Nanobody substitutions against a putative restriction endonuclease domain-containing protein

The target is a putative restriction endonuclease domain-containing protein from Hymenobacter.

Target sequence, possibly a single domain of the protein: MGQSVFQTEPTASISPAEYLRLEREAEQKHEYFDGEIRAMAGAGYVHNLICANLTGELYSQLRGKSCTVVGSDQRLQILSGSAYVYPDLTVVCGPPAFNEEKTFDTLLNPTLLVEVLSPSTANNDRGEKFMFYRQIPSLQQYLILASQSIHAELYTRDELGRWVLTETRDLSAVLDLSSIGCQVPLTEVYAGVGL

Starting nanobody (VHH), numbered sequentially rather than by an antibody scheme: EVQLVESGGGLVQPGGSLRLSCAASDYLSSLRYVGWYRQAPGKGREFVAAIYYNGDTLYADSVKGRFTISRDNSKNTVYLQMNSLRAEDTAVYYCAAISLSNPNDAYWGQGTQVTVSS

Here is the predicted structure of the unmutated complex.
Amino acid sequence: MGQSVFQTEPTASISPAEYLRLEREAEQKHEYFDGEIRAMAGAGYVHNLICANLTGELYSQLRGKSCTVVGSDQRLQILSGSAYVYPDLTVVCGPPAFNEEKTFDTLLNPTLLVEVLSPSTANNDRGEKFMFYRQIPSLQQYLILASQSIHAELYTRDELGRWVLTETRDLSAVLDLSSIGCQVPLTEVYAGVGL
Amino acid sequence: EVQLVESGGGLVQPGGSLRLSCAASDYLSSLRYVGWYRQAPGKGREFVAAIYYNGDTLYADSVKGRFTISRDNSKNTVYLQMNSLRAEDTAVYYCAAISLSNPNDAYWGQGTQVTVSS
């Protein structure tokens, strides 16, 4: 069987509009960064369990309140840097802002973003993605959770616009998700994970 | 409790301009943002524009380049300058805000009617 021809195709910068048109028809999700499309890998069971545990805990704490948690199929548009991403979890406080009301497909105003690391994404989630996330006007906290160990990194935007890191490897710790009014024990996040 | 009061709506011809105001009963610095949403008859409420306490702004694509959000912190008021108005901009315009210190305190104004009609 022949080799893939992908490596012989010229690489061309894709406009945001072309990305969205292609992405709405695509069978798998792709992220977009400054003209570059990147396919997203599927997630393993442990990654998905951590996402499910956190979603359930946040849903329980946020019932009847003005913040809403949504999963990884919610696309975000990041104004500076022209990026489109699918974070593992997104929380919006107050009314959501969408690029187009009829589609509800592209969110503009997350309050909290969560990424659950895989070995292949760890450096990107701490580096390049966070550089784009810091440019989101609404974003107050960014939570990074390890899937291979007990480890949480929580970045919080302070009153001076600085991003302050708080981290822990202690399962008995409680995450202070103050931007959404939630206190989340790591025991709930890692429940059933076997770490 | 923050009260938000909109004003400046009215009847305008296509291509015309209006400026909406949203007056807050508390300092704008106590709010994470003030945003404008609109609702046409029989449709859902849709986002228009927002300004955050640090001055950053967001716009819906449908209004970008035509509408400008701004604020005057000394008057605790946020403005929406609407230019090049179209029939599709006809709606009740609401301002909304979230408390900086308590994300569960969301506030809405009562709305102001904008009608674009020849």
């Amino acid at each position: 069987m022949g080799q893939s021809v992908f490596q012989t195709e010229p690489t061309a910068s894709i406009s945001p509009a072309e990305y969205l048109r292609l992405e709405r028809e695509a069978e798998q999700k792709h992220e977009y960064f400054d003209g570059e499309i990147r396919a997203m890998a599927g997630a393993g069971y442990v990654h998905n369990l951590i996402c499910a545990n956190l979603t359930g805990e946040l849903y329980s704490q946020l019932r009847g309140k003005s913040c809403t948690v949504v999963g990884s199929d919610q696309r975000l548009q990041i104004l500076s840097g022209s990026a489109y991403v699918y974070p593992d979890l997104t929380v919006v406080c107050g009314p959501p802002a969408f690029n187009e009301e009829k589609t509800f497909d592209t969110l503009l105003n997350p309050t909290l973003l969560v990424e659950v690391l895989s070995p292949s994404t760890a450096n990107n989630d701490r580096g390049e993605k966070f550089m784009f996330y810091r440019q989101i006007p609404s974003l107050q906290q960014y939570l990074i959770l390890a899937s291979q160990s007990i480890h949480a990194e929580l970045y919080t935007r302070d009153e001076l616009g600085r991003w302050v890191l708080t981290e822990t490897r202690d399962l008995s710790a409680v995450l202070d998700l103050s931007s959404i009014g939630c206190q989340v024990p790591l025991t709930e996040v890692y429940a059933g994970v076997g770490l | 409790e923050v009260q938000l009061v909109e004003s400046g709506g009215g009847l305008v011809q296509p291509g015309g301009s209006l400026r909406l105001s949203c007056a807050a009963s508390d300092y704008l610095s106590s709010l994470r943002y003030v945003g404008w949403y609109r609702q046409a008859p029989g449709k859902g409420r849709e986002f228009v524009a927002a300004i955050y306490y640090n001055g950053d702004t967001l716009y819906a694509d449908s209004v970008k380049g035509r509408f400008t959000i701004s604020r005057d912190n000394s008057k605790n008021t946020v403005y929406l300058q609407m230019n090049s108005l179209r029939a599709e901009d006809t709606a009740v315009y609401y301002c909304a805000a979230i408390s900086l210190s308590n994300p569960n305190d969301a506030y809405w104004g009562q709305g102001t009617q904008v009608t674009v009609s020849s």

All structures and outcomes here are computational, so each verdict rests on a predicted complex and not on a laboratory measurement.

1. Problem: How does p.Tyr33Leu, in the binder's CDR1, compare with the starting design? Solution: The modelled interface deteriorates sharply. Tyr33 only grazes target Cys93, Gly94 and Pro95, but leucine has no consistent contact at all, and binder Leu58 also loses its packing on target Pro137. The aromatic ring may help organize the binding face beyond its own light contacts. The starting design remains the running best.

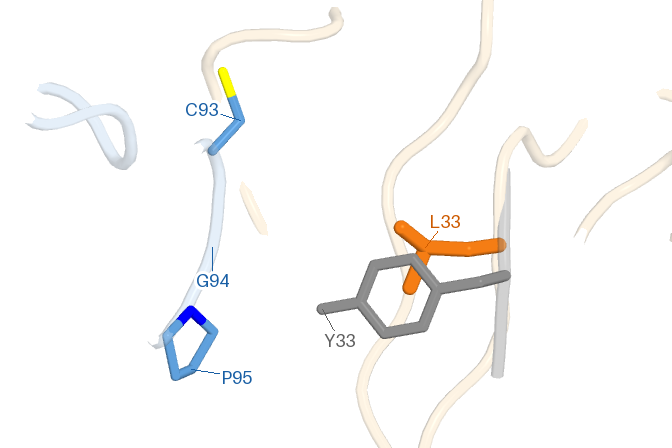
The p.Tyr33Leu site, with the old side chain in gray, the new one in orange, and target Cys93, Gly94 and Pro95 in blue. Only one of the repeated predictions is pictured each time, with dashes for its possible hydrogen bonds; the text counts only contacts that most of the models share.

2. Problem: What follows when p.Leu58Asn puts an amide in CDR2? Solution: This variant is much less likely to bind, by the model, and is dropped. Leu58 rests against target Leu108 and Pro137, whereas asparagine only brushes Leu108. The two side chains are similar in size, which suggests that a polar group suits this nonpolar patch poorly.

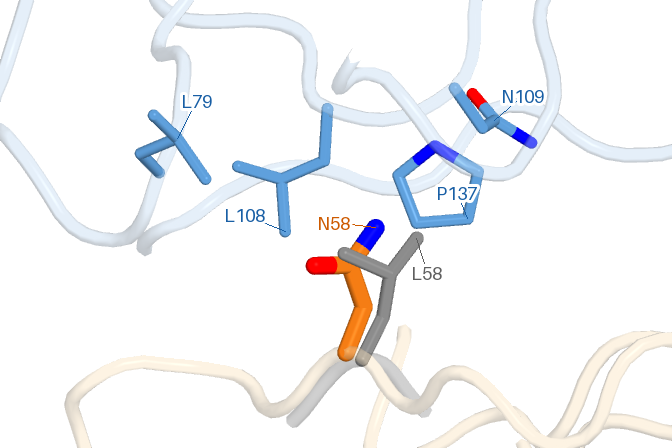
Binder p.Leu58Asn with target Leu79, Leu108, Asn109 and Pro137.

3. Problem: In CDR3, p.Ile98Val shortens a branched side chain by one carbon. How does it fare? Solution: It comes out ahead in the prediction and becomes the running best. Ile98 packs against target Cys93 and Gly94, while valine touches them only lightly. Reduced contact does not itself explain a gain, though the smaller residue may let the rest of CDR3 settle more comfortably on the target.

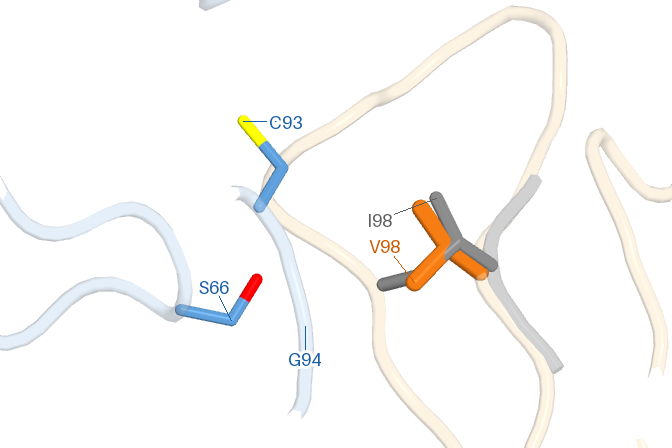
Binder p.Ile98Val with target Ser66, Cys93 and Gly94.

4. Problem: What does the larger aromatic group of p.Tyr52Trp do in CDR2? Solution: The variant underperforms the running best in silico, so Tyr52 stays. Tryptophan keeps tyrosine's packing on target Pro137 and Ser138 and extends it to Asn109. Elsewhere, binder Asn104 loses its hydrogen bond to the backbone of target Ser66, so the extra bulk may shift how the nanobody sits.

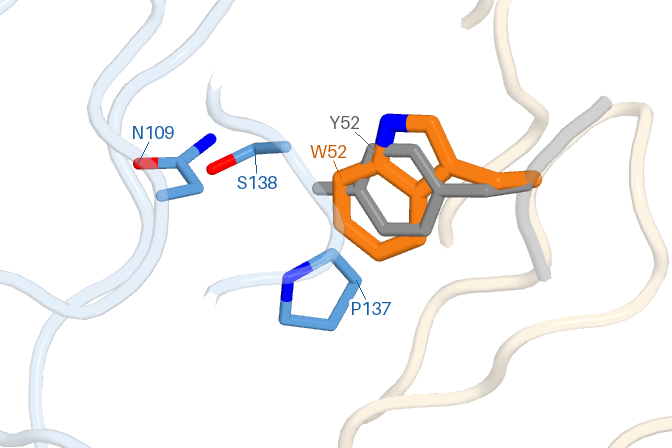
Binder p.Tyr52Trp with target Asn109, Pro137 and Ser138.

5. Problem: In CDR3, p.Asn104Asp exchanges an amide for a carboxylate. What is the effect? Solution: The substitution is expected to hurt and is not kept. In the running best, Asn104 lies against target Lys65, hydrogen-bonds to Ser66 through its own backbone, and bonds to the backbones of target Ser66, Cys67 and Ile180. Aspartate retains only the Lys65 packing. A likely reason is that a carboxylate cannot donate hydrogen bonds to backbone carbonyls as an amide can.

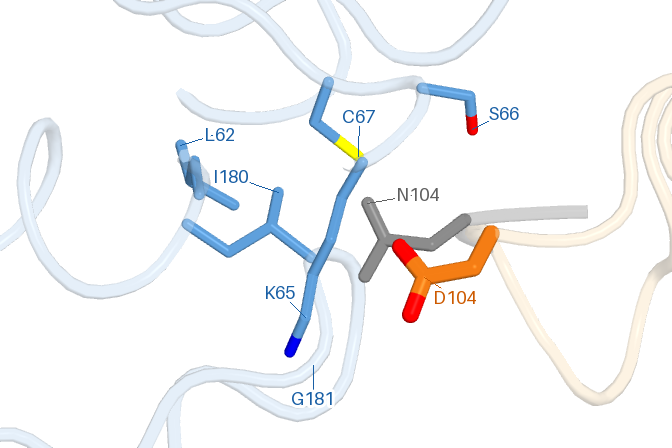
Binder p.Asn104Asp with target Leu62, Lys65, Ser66, Cys67, Ile180 and Gly181.

6. Problem: How does the design respond to p.Ala96Glu, at the base of CDR3? Solution: It falls far behind in the prediction, and Ala96 is retained. Alanine just reaches target Pro95, and glutamate packs against it. However, binder Asn104 loses its hydrogen bonds to the backbones of target Cys67 and Ile180, and binder Asp61 comes near the like charge of target Glu100. A long, charged side chain beside a nonpolar proline ring probably disturbs the wider fit.

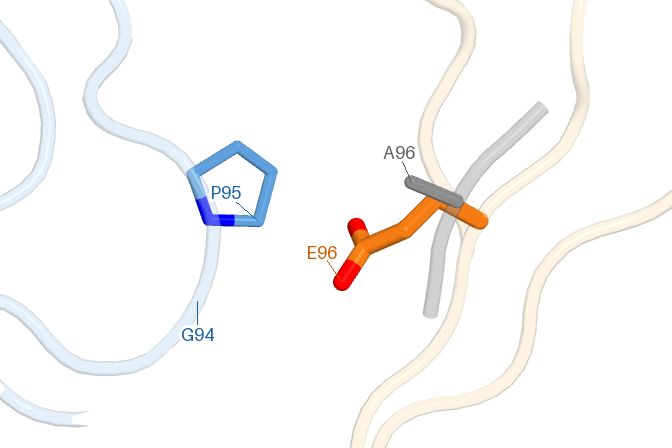
Binder p.Ala96Glu with target Gly94 and Pro95.

7. Problem: What comes of removing a methyl group in CDR2 with p.Thr57Ser? Solution: The prediction is about the same, and the running best stands. Threonine and serine both make only glancing contact with target Pro137, so the methyl group appears to contribute little.

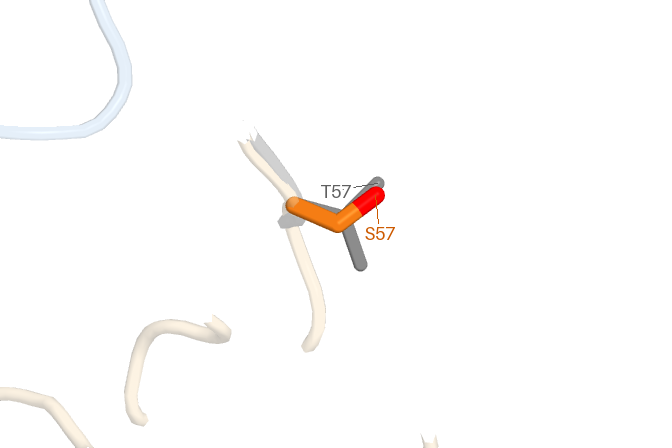
Binder p.Thr57Ser, with no target residue close enough to be drawn.

8. Problem: How does p.Val98Pro, in CDR3, compare with the running best? Solution: The model makes it far less likely to bind, so Val98 stays. Valine's light contact with target Cys93 and Gly94 disappears. Binder Pro103 loses its backbone hydrogen bond to target Ser66 and its packing on Ser179, and binder Arg32 no longer bonds to the Ser179 backbone. New contacts form, from binder Asn104, Asp105 and Ala106 to target Cys67, Ser66 and Pro95 respectively, but do not compensate. Proline restricts the backbone and lacks an amide hydrogen, so it plausibly reshapes the loop.

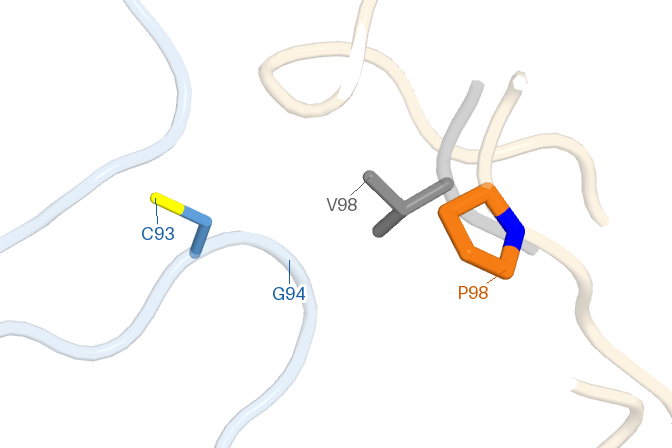
Binder p.Val98Pro with target Cys93 and Gly94.

9. Problem: With p.Asn104Gln, a CDR3 amide side chain grows by one carbon. What happens? Solution: The modelled interface improves, and this variant, which also carries Val98, becomes the running best. Asparagine packs on target Lys65 and bonds to the backbones of Ser66, Cys67 and Ile180. Glutamine packs on target Leu62 and Cys67 as well as Lys65, pairs backbone to backbone with Ser66, and bonds to the backbones of Ile180 and Gly181. Binder Ala106 takes over from Pro103 in making a backbone hydrogen bond to target Ser66. The longer reach seems to fill this site better, even though binder Glu46 now lies near the like-charged target Glu100.

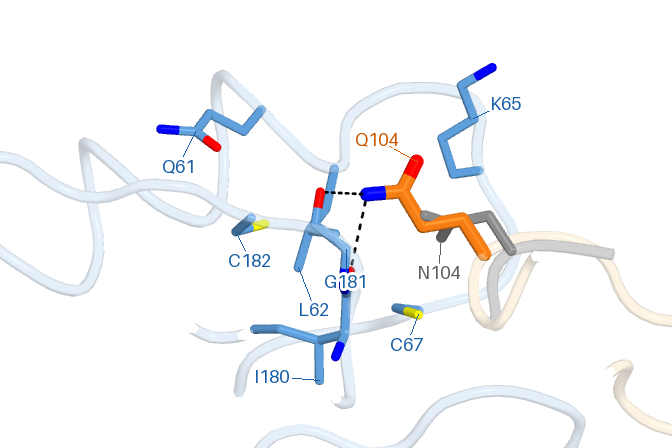
Binder p.Asn104Gln with target Gln61, Leu62, Lys65, Cys67, Ile180, Gly181 and Cys182.

10. Problem: What results when p.Ala106Ile adds hydrophobic bulk to CDR3? Solution: The variant comes out behind in the prediction and is set aside. Isoleucine packs against target Ser66, Gly94 and Pro95, but alanine's backbone hydrogen bond to Ser66 is gone. Among other shifts, binder Leu58 gains packing on target Pro137, binder Arg32 stops packing on target Gln140, and binder Asp61 loses its backbone bond to target Asn99. The added packing apparently does not repay what it displaces.

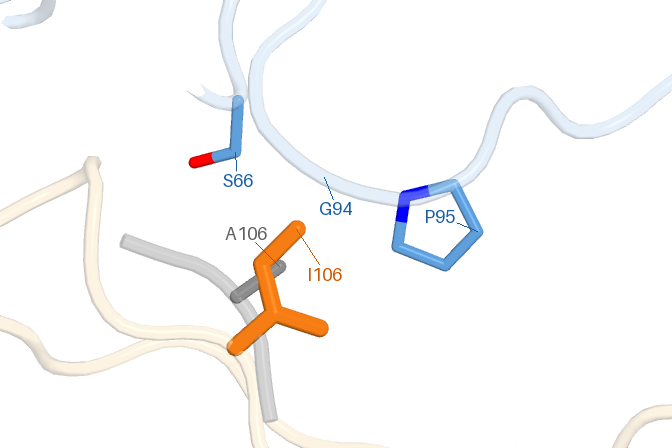
Binder p.Ala106Ile with target Ser66, Gly94 and Pro95.

11. Problem: In CDR2, p.Asp56Ser removes a negative charge. How does the variant do? Solution: It is about as likely to bind, by the model, and is not adopted. Asp56 sits against target Pro137 and forms a salt bridge with Arg157, while serine keeps only the packing. The bridge seems to add little, as is common when water competes for charged groups.

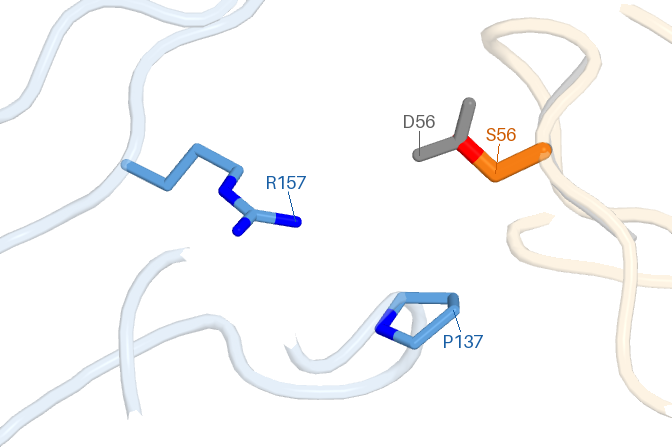
Binder p.Asp56Ser with target Pro137 and Arg157.

12. Problem: What does the same exchange do in CDR3, as p.Asp105Ser? Solution: The modelled interface is essentially unchanged, and Asp105 remains. Either residue merely skims target Ser66, suggesting that the charge here matters little.

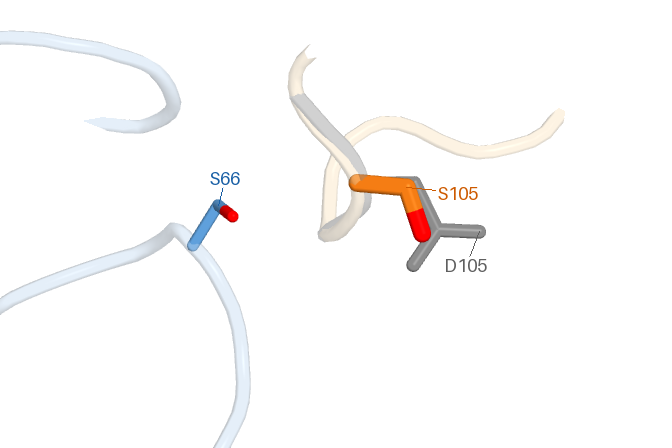
Binder p.Asp105Ser with target Ser66.

13. Problem: How does p.Ser30Arg, which brings a long, positive side chain to CDR1, affect the design? Solution: It performs about level with the running best in silico and is not carried forward. Neither serine nor arginine keeps a lasting contact with the target, so the new charge appears to find no partner.

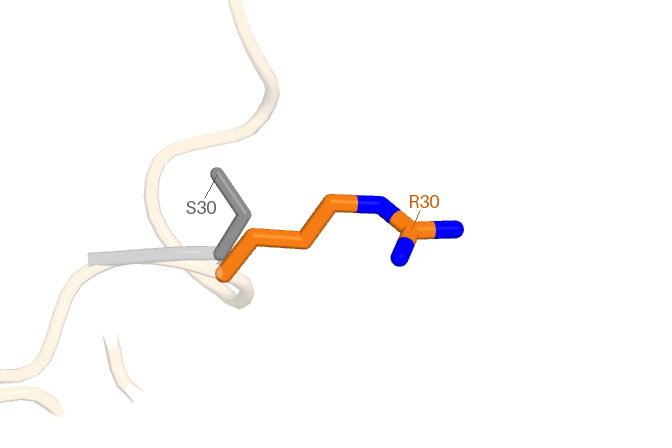
Binder p.Ser30Arg, with no target residue near enough to be drawn.

14. Problem: Where does p.Val98Leu, in CDR3, place the design? Solution: It underperforms in silico, and valine is kept. Leucine presses on target Cys93, where valine lightly touches Cys93 and Gly94. Binder Ala106 loses its backbone hydrogen bond to target Ser66, while binder Gln104 gains one. Since isoleucine and leucine both pack more closely yet trail valine, the site seems to prefer a compact residue, provided it does not constrain the backbone as proline does.

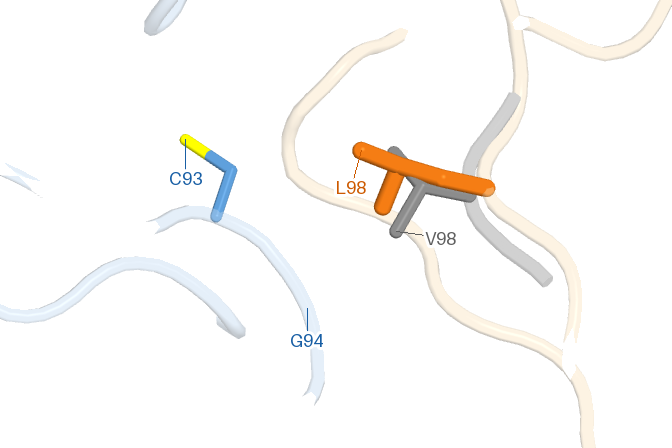
Binder p.Val98Leu with target Cys93 and Gly94.

15. Problem: What happens when p.Asp56Gly removes a CDR2 side chain altogether? Solution: The substitution is expected neither to help nor to hurt, so the running best holds. The salt bridge to target Arg157 goes and contact with Pro137 becomes faint, while binder Leu58 gains packing on that proline. This may offset the loss, and together with the serine variant it suggests that Asp56 is dispensable.

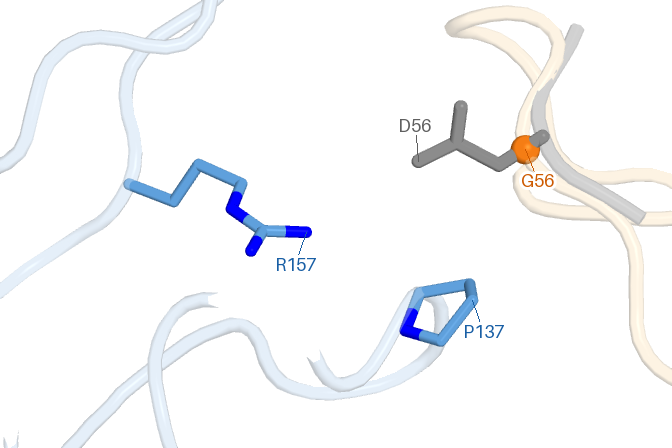
Binder p.Asp56Gly with target Pro137 and Arg157.

16. Problem: How does p.Asp105Pro fare in CDR3? Solution: The modelled interface deteriorates greatly, and the variant is dropped. Proline, like aspartate, only grazes target Ser66, so the local contact does not explain the result. Further away, binder Arg32 loses its hydrogen bond to the backbone of target Ser179, and binder Glu46 and Asp61 rearrange along target Asn99 to Glu101. Because serine is tolerated here, proline's backbone constraint is a likelier cause than the missing charge.

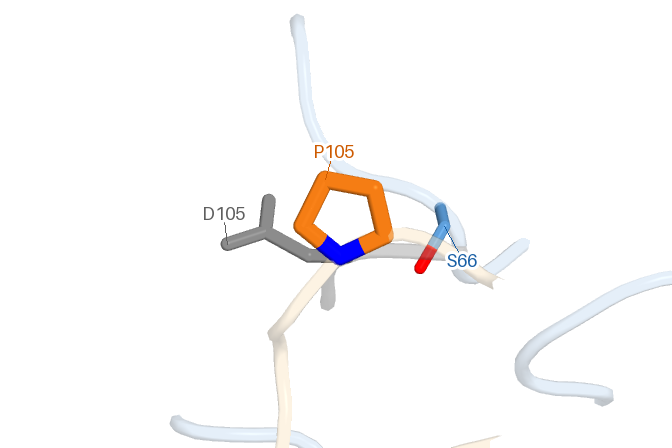
Binder p.Asp105Pro with target Ser66.

17. Problem: In CDR2, p.Thr57Val swaps a hydroxyl for a methyl group. What is the outcome? Solution: The variant comes out roughly even in the prediction, and Thr57 stays. Valine, like threonine and serine, hardly reaches target Pro137, so this position seems indifferent to small changes in polarity.

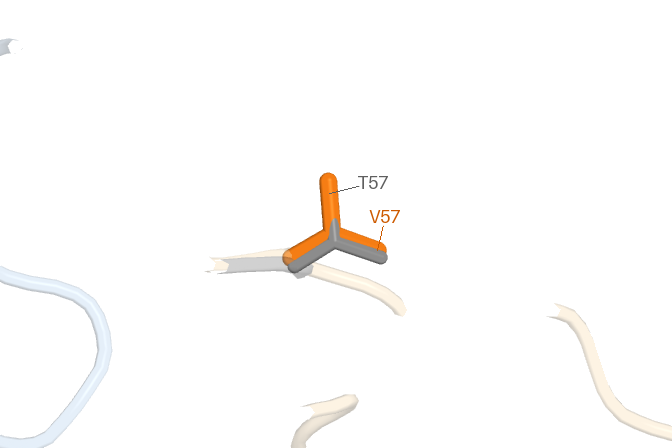
Binder p.Thr57Val, with no target residue close enough to be shown.

The best design overall carries p.Ile98Val and p.Asn104Gln. By the model it is far more likely to bind than the starting nanobody, and its interface is predicted with confidence.

Final sequence: EVQLVESGGGLVQPGGSLRLSCAASDYLSSLRYVGWYRQAPGKGREFVAAIYYNGDTLYADSVKGRFTISRDNSKNTVYLQMNSLRAEDTAVYYCAAVSLSNPQDAYWGQGTQVTVSS

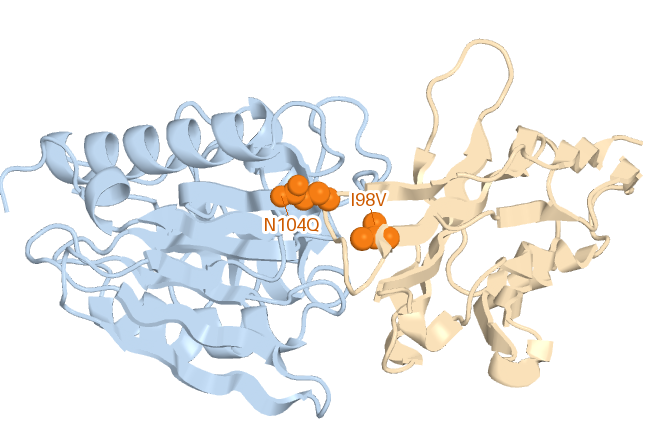
The whole final complex, with the target in pale blue, the binder in pale orange, and the side chains from p.Ile98Val and p.Asn104Gln as orange spheres.

For this target, the predictions favor a CDR3 that hydrogen-bonds to the target backbone around Ser66, Ile180 and Gly181. Binder position 104 does best with a long, neutral amide, with glutamine ahead of asparagine and asparagine ahead of aspartate. Compact valine is preferred at 98, and alanine at 96 and 106. Alongside these, binder Pro103 rests on target Ser179 and Ile180.

Outside CDR3, the predictions favor a hydrophobic leucine at binder position 58 against target Leu108, tyrosine at 52 against target Pro137 and Ser138, and tyrosine at 33 despite its light contacts. The binder's framework also contributes aromatic packing, with Tyr37 and Trp108 on target Pro95 and Phe47 on target Ala97 and Leu108. Binder Arg32, Asp61 and Lys64 hydrogen-bond to target Ser179, Asn99 and Ser80 respectively. No variant tests the framework residues, Arg32 or Pro103, so their importance is inferred from contacts alone.

Binder positions 30, 56 and 57 tolerate the substitutions tried, and 105 accepts serine, all without clear gain. The predictions argue against proline at 98 or 105, an acidic residue at 96 or 104, a polar amide at 58, leucine at 33, and extra bulk at 52, 98 or 106. They favor added packing where the binder also keeps its hydrogen bonds around target Ser66 and Ile180.